Mutations in a minibinder against a Bremerella regulator of nucleoside diphosphate kinase

The site on this Bremerella regulator of nucleoside diphosphate kinase posed a problem of mixed chemistry. Aliphatic, aromatic and proline side chains lay beside acidic and basic ones, so a binder had to cover greasy surface without stranding polar groups. All structures and outcomes here were computed, and no affinity was measured.

Target sequence: MIQKKKPTKHIILTDGDYRRLVALLNDSFALALSQKPYLKDLRGELDIAEIVESGKIPRDVVTMHSIVRLRDVSSHEVDVFTLVFPREANIIEGKLSVLAPIGTAILGQRVGDVVTWPVPSGNVKVEIEEVLAPDSRLETTL

Starting binder, 66 residues: SILEDLNNIAKLIYVQGGSDAEIREPVKKLAEKARSKSEATKRQVRRIILRQFDEYYELFEEVLNQ

Predicted complex (target, then binder):
């Protein structure tokens, strides 16, 4: 009964990241985003998310601020993104919002997982090739 | 540039919380600009739209191919 729909992802977060994600999904910010089916799935995943201390996130799990190398299964094209909160989103810097379709789909996945989601033109399918520690971001310049 | 236009659309969606009507207009303008670009560039733009704002993919394709 509890699991009669698609398996819920196992998401592992720090307390701070958990609180920020819950606040985002409960806010009426971006009306169009808050009603999408995949964001409702994320809400359910957050209800059972595992909260851990900083530094206890498994190194092969995609979590907030992970650097993720993704390979499109069809084209074999590879992209590298940093998974971020919406206000940090920046395509030029490779910062992908967790609320974007691909961002929501990869959160909680592990290296080697293949993630599929429907789009108007069919399905998009990507493999998570690597999850890396955050790169050395530009330190604030004095 | 095309990448700046994509980034501005992403900011409208994820940072500013723009309405559907506010987002559709720059998507149309992006598609019009993309008509003159290489096939490699068009492919890159499609990939970004499908992954980050897939609800606007059909609009982009419709205008791109007019």
């Amino acid at each position: 009964m509890i699991q009669k729909k698609k398996p819920t992802k196992h998401i592992i977060l720090t307390d701070g990241d958990y609180r920020r994600l819950v606040a985002l999904l409960n806010d009426s910010f971006a009306l169009a985003l808050s009603q999408k089916p995949y964001l409702k799935d994320l809400r359910g995943e957050l209800d059972i998310a595992e909260i851990v201390e900083s530094g206890k996130i498994p190194r092969d799990v995609v979590t907030m601020h992970s650097i993720v190398r993704l390979r499109d299964v069809s084209s074999h094209e590879v992209d590298v993104f940093t998974l971020v909160f919406p206000r940090e989103a920046n395509i030029i810097e490779g910062k992908l919002s967790v609320l974007a379709p691909i961002g929501t789909a990869i959160l909680g996945q592990r290296v080697g997982d293949v993630v599929t989601w429907p789009v108007p033109s069919g399905n998009v399918k990507v493999e998570i090739e690597e999850v890396l520690a955050p790169d050395s971001r530009l330190e604030t310049t004095l | 540039s095309i990448l700046e236009d994509l980034n501005n659309i992403a900011k409208l969606i994820y940072v500013q919380g723009g309405s559907d009507a506010e987002i559709r207009e720059p998507v149309k303008k992006l598609a019009e600009k993309a008509r003159s670009k290489s096939e490699a560039t068009k492919r890159q733009v499609r990939r970004i739209i499908l992954r980050q704002f897939d609800e606007y993919y059909e609009l982009f394709e419709e205008v791109l191919n007019q």

The binder faced the target with helix 1, helix 3, the following loop and the start of helix 4. Each mutant was built on and compared with the parent sequence, meaning the best design up to that point.

The first mutant was L6R/N7L/V15K, in helix 1. Leu6 had grazed the target's Ile91, Asn7 had hydrogen-bonded to its Asn90 and the Ile91 backbone, and Val15 had rested against its Arg87. Introduced into the binder, these mutations gave a severely compromised predicted affinity. No reliable pose emerged. Lost hydrogen bonds and new positive charges beside the target's Ile91 and Arg87 were all plausible causes.

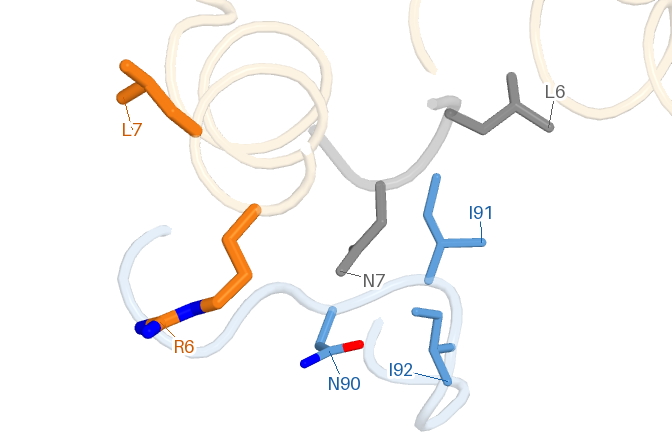
N7L and L6R laid onto the parent's pose near target Asn90, Ile91 and Ile92, with old side chains gray, new ones orange and target residues blue. These views use one predicted model apiece and draw its polar contacts as dashes; the description keeps to bonds found in a majority of the models.

L50N/D54G changed Leu50, which lay against the target's Val119, and loop residue Asp54, which touched its Pro101. The computed call was that binding went down. Asn50 still reached Val119, while Gly54 only brushed the target's Pro120. A polar amide and a missing side chain probably covered this nonpolar stretch less well.

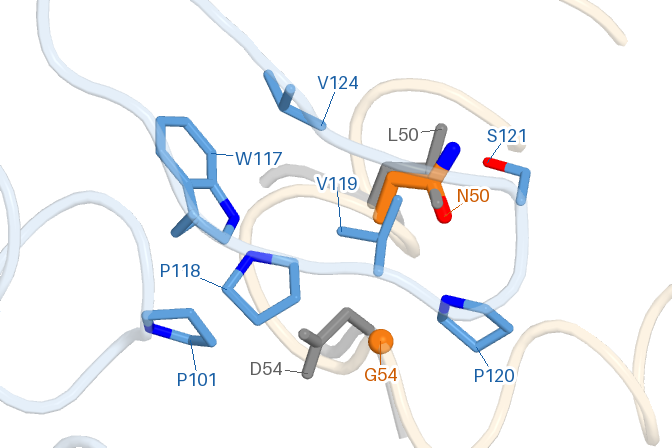
L50N and D54G near target Pro101, Val119 and Pro120.

N7S/A10P replaced the hydrogen-bonding Asn7 and Ala10, both of which packed against the target's Ile91. In the prediction, the pair appeared to weaken binding greatly. Both new residues hardly reached Ile91, and the hydrogen bonds at position 7 disappeared. Proline, lacking an amide hydrogen, may also have disturbed helix 1.

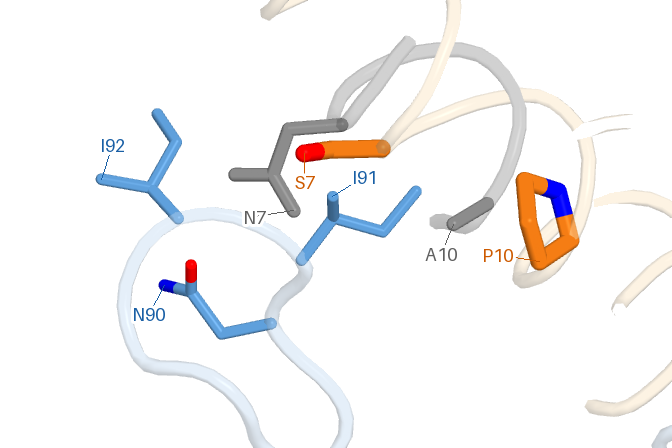
N7S and A10P beside target Asn90, Ile91 and Ile92.

In I13V/R51V/D54W, Ile13 had touched the target's Leu33 and Asp54 its Pro101. Arg51 had formed a salt bridge with the target's Asp79, lain against its Phe81, Ile102 and Trp117, and shared a backbone hydrogen bond with Ile102. The mutations were predicted to make the design bind much worse. Val13 had no stable contact and Val51 kept only its packing on Ile102. Trp54 spread over the target's Tyr38, Pro101, Val119 and Pro120, but apparently could not offset the shortened side chains.

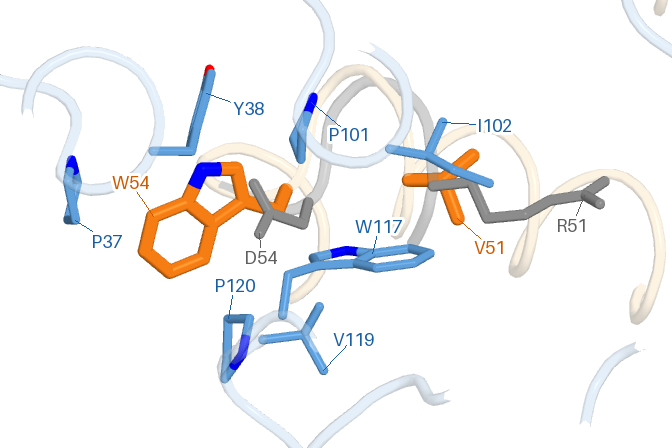
R51V and D54W among target Tyr38, Pro101, Ile102 and Trp117.

A10L/Y14F altered Ala10, next to the target's Ile91, and Tyr14, which contacted its Leu33, Pro86, Ser97, Leu99 and Ala100. The modelled interface was likely better than the parent's. Leu10 packed against Ile91, which binder residues Leu6 and Ile48 now also reached, and Phe14 retained Leu33, Leu99 and Ala100. A larger aliphatic group and a ring without a hydroxyl plausibly suited these greasy surfaces, though their shares were not separated. This mutant became the parent sequence.

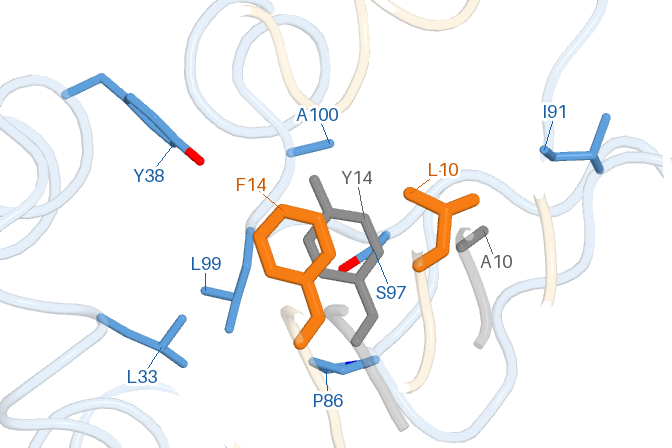
Y14F and A10L with target Leu33, Ile91, Leu99 and Ala100.

R51Y/D54T exchanged Arg51, still paired with the target's Asp79, and Asp54, now only skimming its Pro101 and residues 118 to 120. With these mutations, the predicted association seemed to improve. Tyr51 gave up the salt bridge but kept the backbone bond, hydrogen-bonded to the target's Asp72 and packed against its Phe81, Ile102, Trp117 and Val124. Thr54 hydrogen-bonded to Trp117 and touched Val119 on the target. A ring probably filled this largely hydrophobic pocket better than arginine. Both mutations were carried forward.

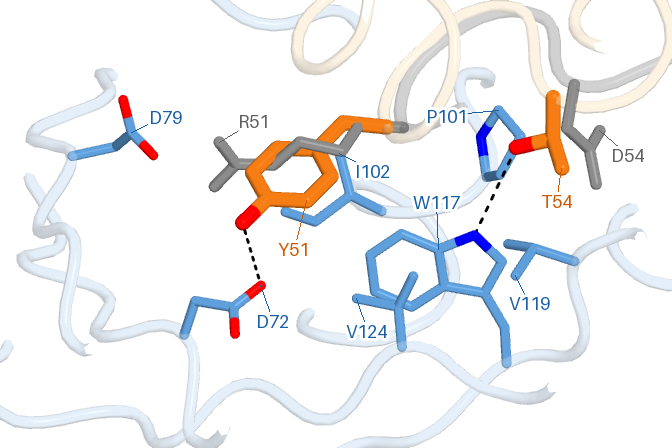
R51Y and D54T near target Asp72, Asp79, Ile102 and Trp117.

N7F/Y51W/T54Y replaced three hydrogen-bonding side chains: Asn7 at the target's Asn90 and Ile91, Tyr51 at its Asp72, and Thr54 at its Trp117. Together they gave an improved predicted affinity. Phe7 leaned on Asn90, Trp51 extended the pocket contacts to the target's Leu70 and Val126, and Tyr54 covered its Tyr38, Pro101, Trp117, Val119 and Pro120. Elsewhere, binder Arg43 gained a salt bridge to target Glu77, and binder Glu55 a hydrogen bond to target Tyr38. Broader packing seemed to outweigh the lost bonds, and this mutant became the parent sequence.

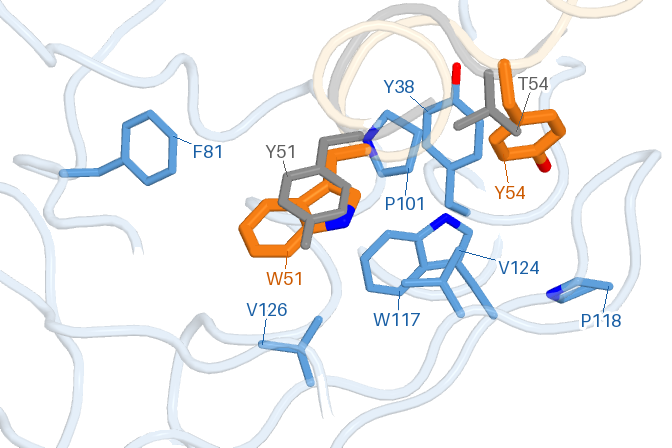
Y51W and T54Y against target Tyr38, Phe81, Pro101, Trp117 and Val126.

F14N/I48V/W51D changed Phe14 on the target's Leu99 and Ala100, Ile48 on its Ile91, and Trp51 in the pocket. The call from the model was that binding fell sharply. The complex had no dependable pose. Two rings had given way to small polar groups, and Asp51 would have put a negative charge near the target's Asp79.

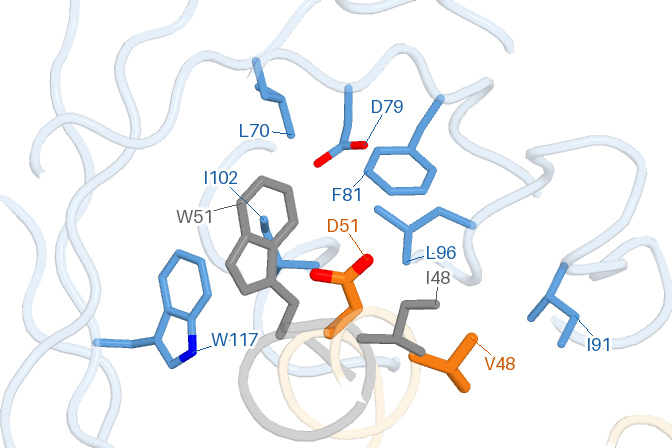
W51D and I48V with target Asp79, Phe81, Ile91 and Trp117.

Q52I/Y54P replaced Gln52, which lay against the target's Leu96 and Ala100, and the widely packed Tyr54. The computation suggested that these badly compromised binding. Ile52 kept both partners, but Pro54 touched only the target's Pro101 and Val119, and binder Val15 lost its contacts. The missing ring and a constrained loop were likely contributors.

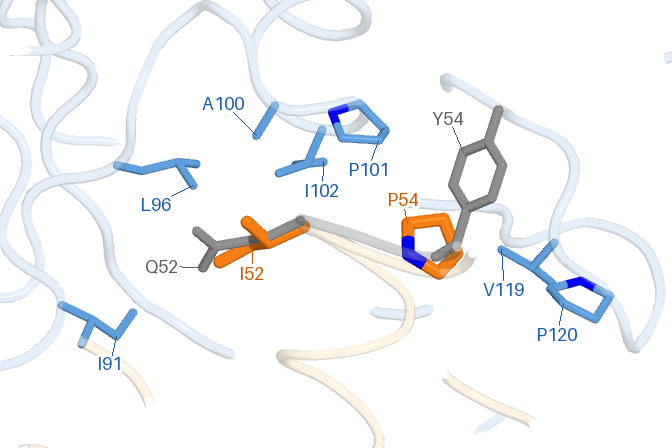
Y54P and Q52I near target Leu96, Ala100, Pro101 and Val119.

L10V/E58T shortened Leu10, on the target's Ile91, and Glu58, on its Pro120. The design was expected to bind the target about as well as before. Val10 merely grazed the target's Ala89 and Thr58 its Pro120. Binder Phe7 picked up the target's Ile91 and Ile92, perhaps compensating. The parent was kept.

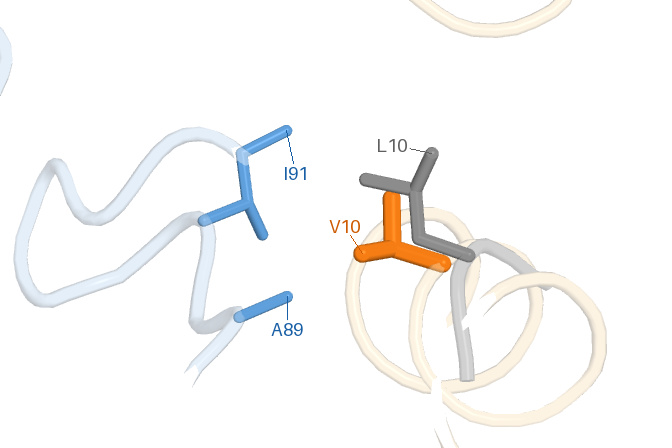
L10V beside target Ala89 and Ile91.

Q52N/F53W/E58M altered Gln52 at the target's Leu96 and Ala100, Phe53 at the edge of its Pro101, and Glu58 at its Pro120. The predicted interface was likely far worse than the parent's. No trustworthy pose was found, and the modest original contacts did not explain so large a drop.

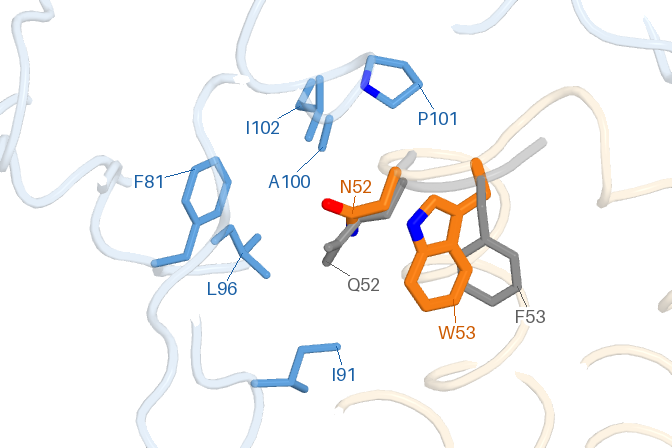
Q52N and F53W near target Leu96, Ala100 and Pro101.

F7N/W51Y/F53L changed Phe7 on the target's Asn90, Trp51 in the pocket, and the peripheral Phe53. With these mutations, the modelled association seemed to hold. Asn7 regained its hydrogen bonds, Tyr51 kept every pocket partner except the target's Leu70, and Leu53 had no lasting contact. Either ring evidently served at position 51. Because two of the three mutations in N7F/Y51W/T54Y were undone here, Tyr54 may have supplied much of that gain, although it was never tested alone. The parent stayed.

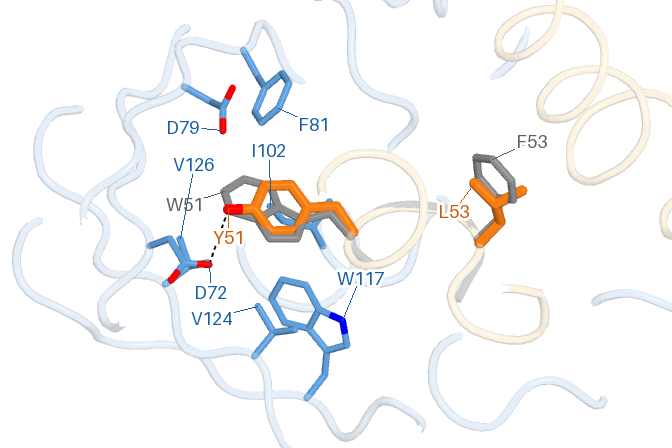
W51Y and F53L with target Phe81, Ile102, Trp117 and Val126.

V15F/F53T replaced Val15, against the target's Pro86 and Arg87, and Phe53, which scarcely met its Pro101. The pair gave a heavily compromised predicted affinity. The binder could not be placed with confidence. Phenylalanine may have been too bulky at position 15, or threonine may have supported the binder's own fold poorly.

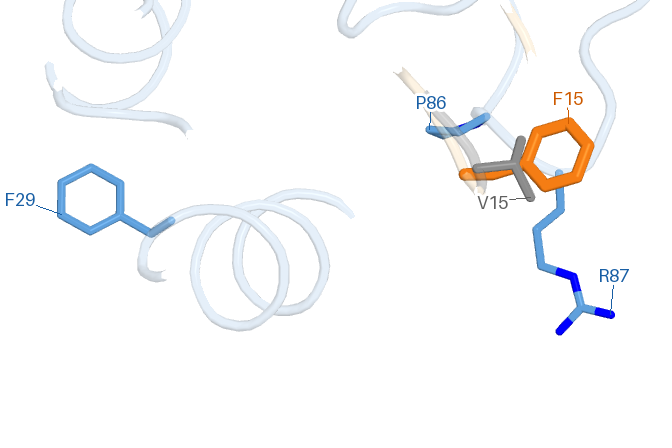
V15F beside target Phe29, Pro86 and Arg87.

F7W/L50R changed Phe7, on the target's Asn90, and Leu50, which packed on its Val119 and hydrogen-bonded through the backbone to its Trp117. Predicted binding was far down. Again there was no convincing pose. Arginine's charge may have suited the valine surface poorly, and the larger ring at position 7 may not have fitted.

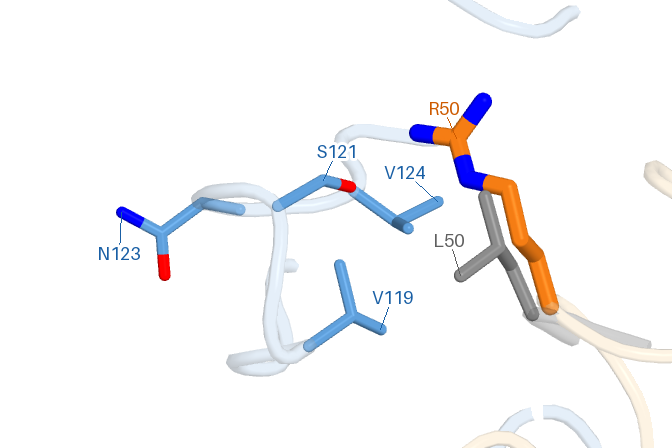
L50R near target Val119, Ser121 and Val124.

L10A/F14Y/Y54D restored three starting residues, replacing Leu10 on the target's Ile91, Phe14 on its Leu99 and Ala100, and Tyr54 across its prolines. In the model, this appeared to cost a great deal of binding. Tyr14 kept both partners, but Ala10 lost steady contact, Asp54 touched only the target's Pro101, and binder Glu55 let go of target Tyr38. Reduced nonpolar coverage was the likely reason.

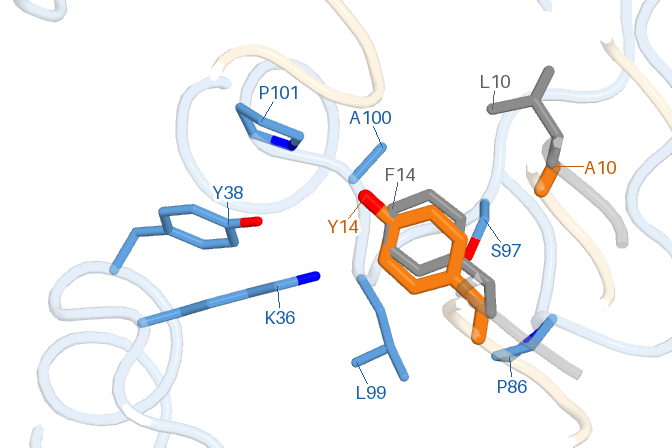
F14Y and L10A with target Pro86, Ser97, Leu99 and Ala100.

L6I/F14S/W51S altered Leu6 at the target's Ile91, Phe14 at its Leu99 and Ala100, and the pocket residue Trp51. These were predicted to make the design bind far worse. No credible pose remained. Serines could hardly have covered what the two rings did, although positions 14 and 51 had again changed together and neither could be blamed alone.

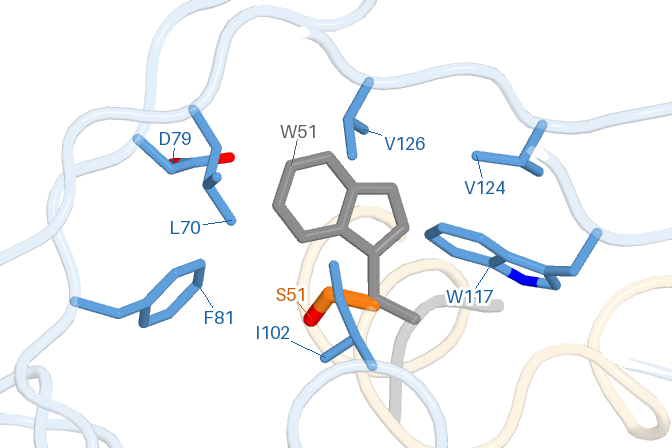
W51S among target Leu70, Phe81, Ile102, Trp117 and Val126.

F7Y/Y54G/Y57F changed Phe7 on the target's Asn90, Tyr54 on its Tyr38 and proline-rich surface, and Tyr57 on its Pro120. The computed interface was likely much poorer than the parent's. Tyr7 still met Asn90, but Gly54 only skimmed the target's Val119 and Pro120, and Phe57 its Ser121. Binder Glu55 also lost its hydrogen bond to Tyr38. Removing the side chain at position 54 seemed the most probable cause.

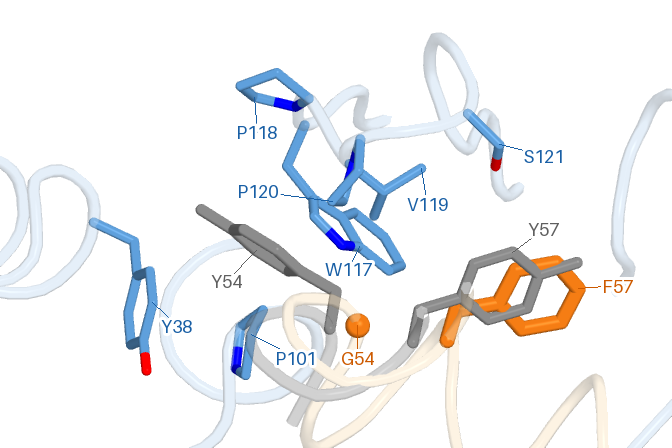
Y54G and Y57F near target Tyr38, Pro101, Val119, Pro120 and Ser121.

F7L/R43H replaced Phe7, on the target's Asn90, and Arg43, salt-bridged to its Glu77. With this pair, the predicted association seemed to deteriorate markedly. Leu7 touched the target's Asn90, Ile91 and Ile92, while His43 hydrogen-bonded to Glu77. Losing the charge pair may have mattered, but the contacts did not account for the size of the fall.

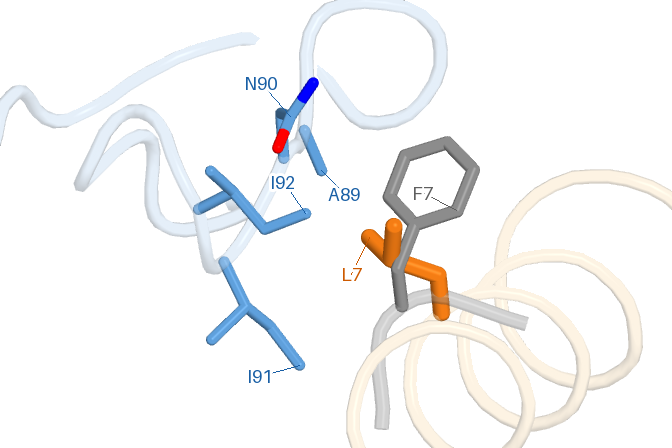
F7L beside target Asn90, Ile91 and Ile92.

L50M/Y57Q changed Leu50, at the target's Trp117 and Val119, and Tyr57, at its Pro120. The mutations gave an essentially conserved predicted affinity. Met50 kept leucine's contacts and added the target's Val124, which binder Trp51 lost, so the packing seemed mainly redistributed. Gln57 stayed on Pro120 and hydrogen-bonded to the target's Ser121, with no evident net gain. The parent was retained.

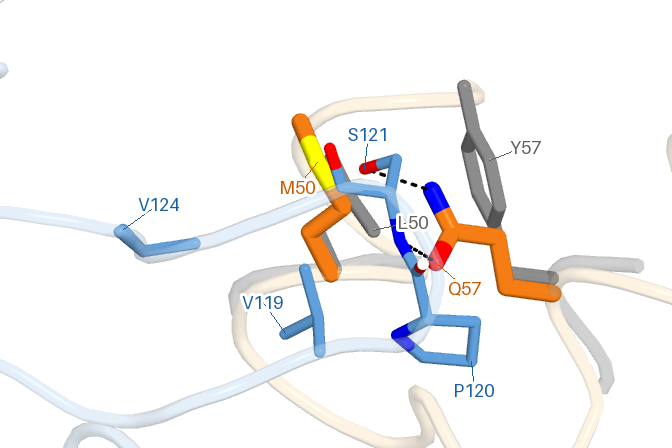
L50M and Y57Q with target Val119, Pro120, Ser121 and Val124.

The best design overall was therefore the N7F/Y51W/T54Y mutant, which differed from the start by N7F/A10L/Y14F/R51W/D54Y. Its predicted binding was far better than the starting binder's, and its interface was modelled with confidence.

Final binder: SILEDLFNILKLIFVQGGSDAEIREPVKKLAEKARSKSEATKRQVRRIILWQFYEYYELFEEVLNQ

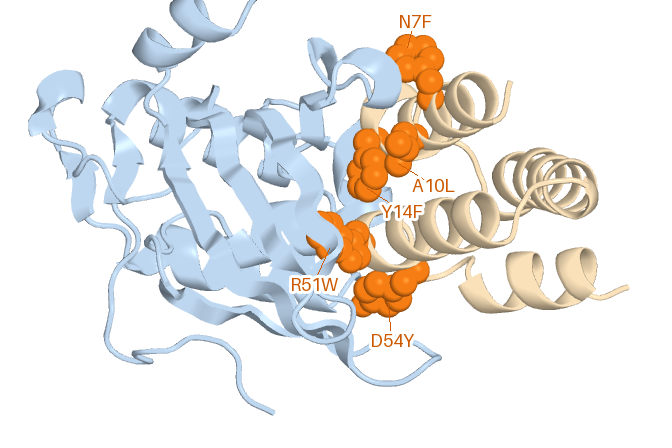
The whole final complex, with the target pale blue, the binder pale orange and the side chains that differ from the start as orange spheres.

The predictions favored hydrophobic coverage of this target, with the caveat that mutations always came in groups. Binder position 51 did best with tryptophan or tyrosine, set among the target's Phe81, Ile102, Trp117 and Val124 and backbone-bonded to Ile102. Position 54 favored tyrosine across the target's Tyr38, Pro101, Val119 and Pro120. In helix 1, the preferred residues were phenylalanine at 14, against the target's Leu99 and Ala100, and leucine or valine at 10, near its Ile91. Position 50 accepted leucine or methionine, and position 7 phenylalanine or asparagine. Around this core, the best design kept binder Arg43 and Arg47 facing the target's acidic patch at Glu77 and Asp79, and binder Glu55 paired with target Lys36. Binder positions 57 and 58 tolerated some polar replacements.

The predictions argued against small residues at binder positions 14 and 51, against glycine, proline or aspartate at 54, against proline within helix 1, and against asparagine or arginine at 50. Every mutant that altered Val15 or Gln52 also fared much worse, so the computed results favored leaving both in place.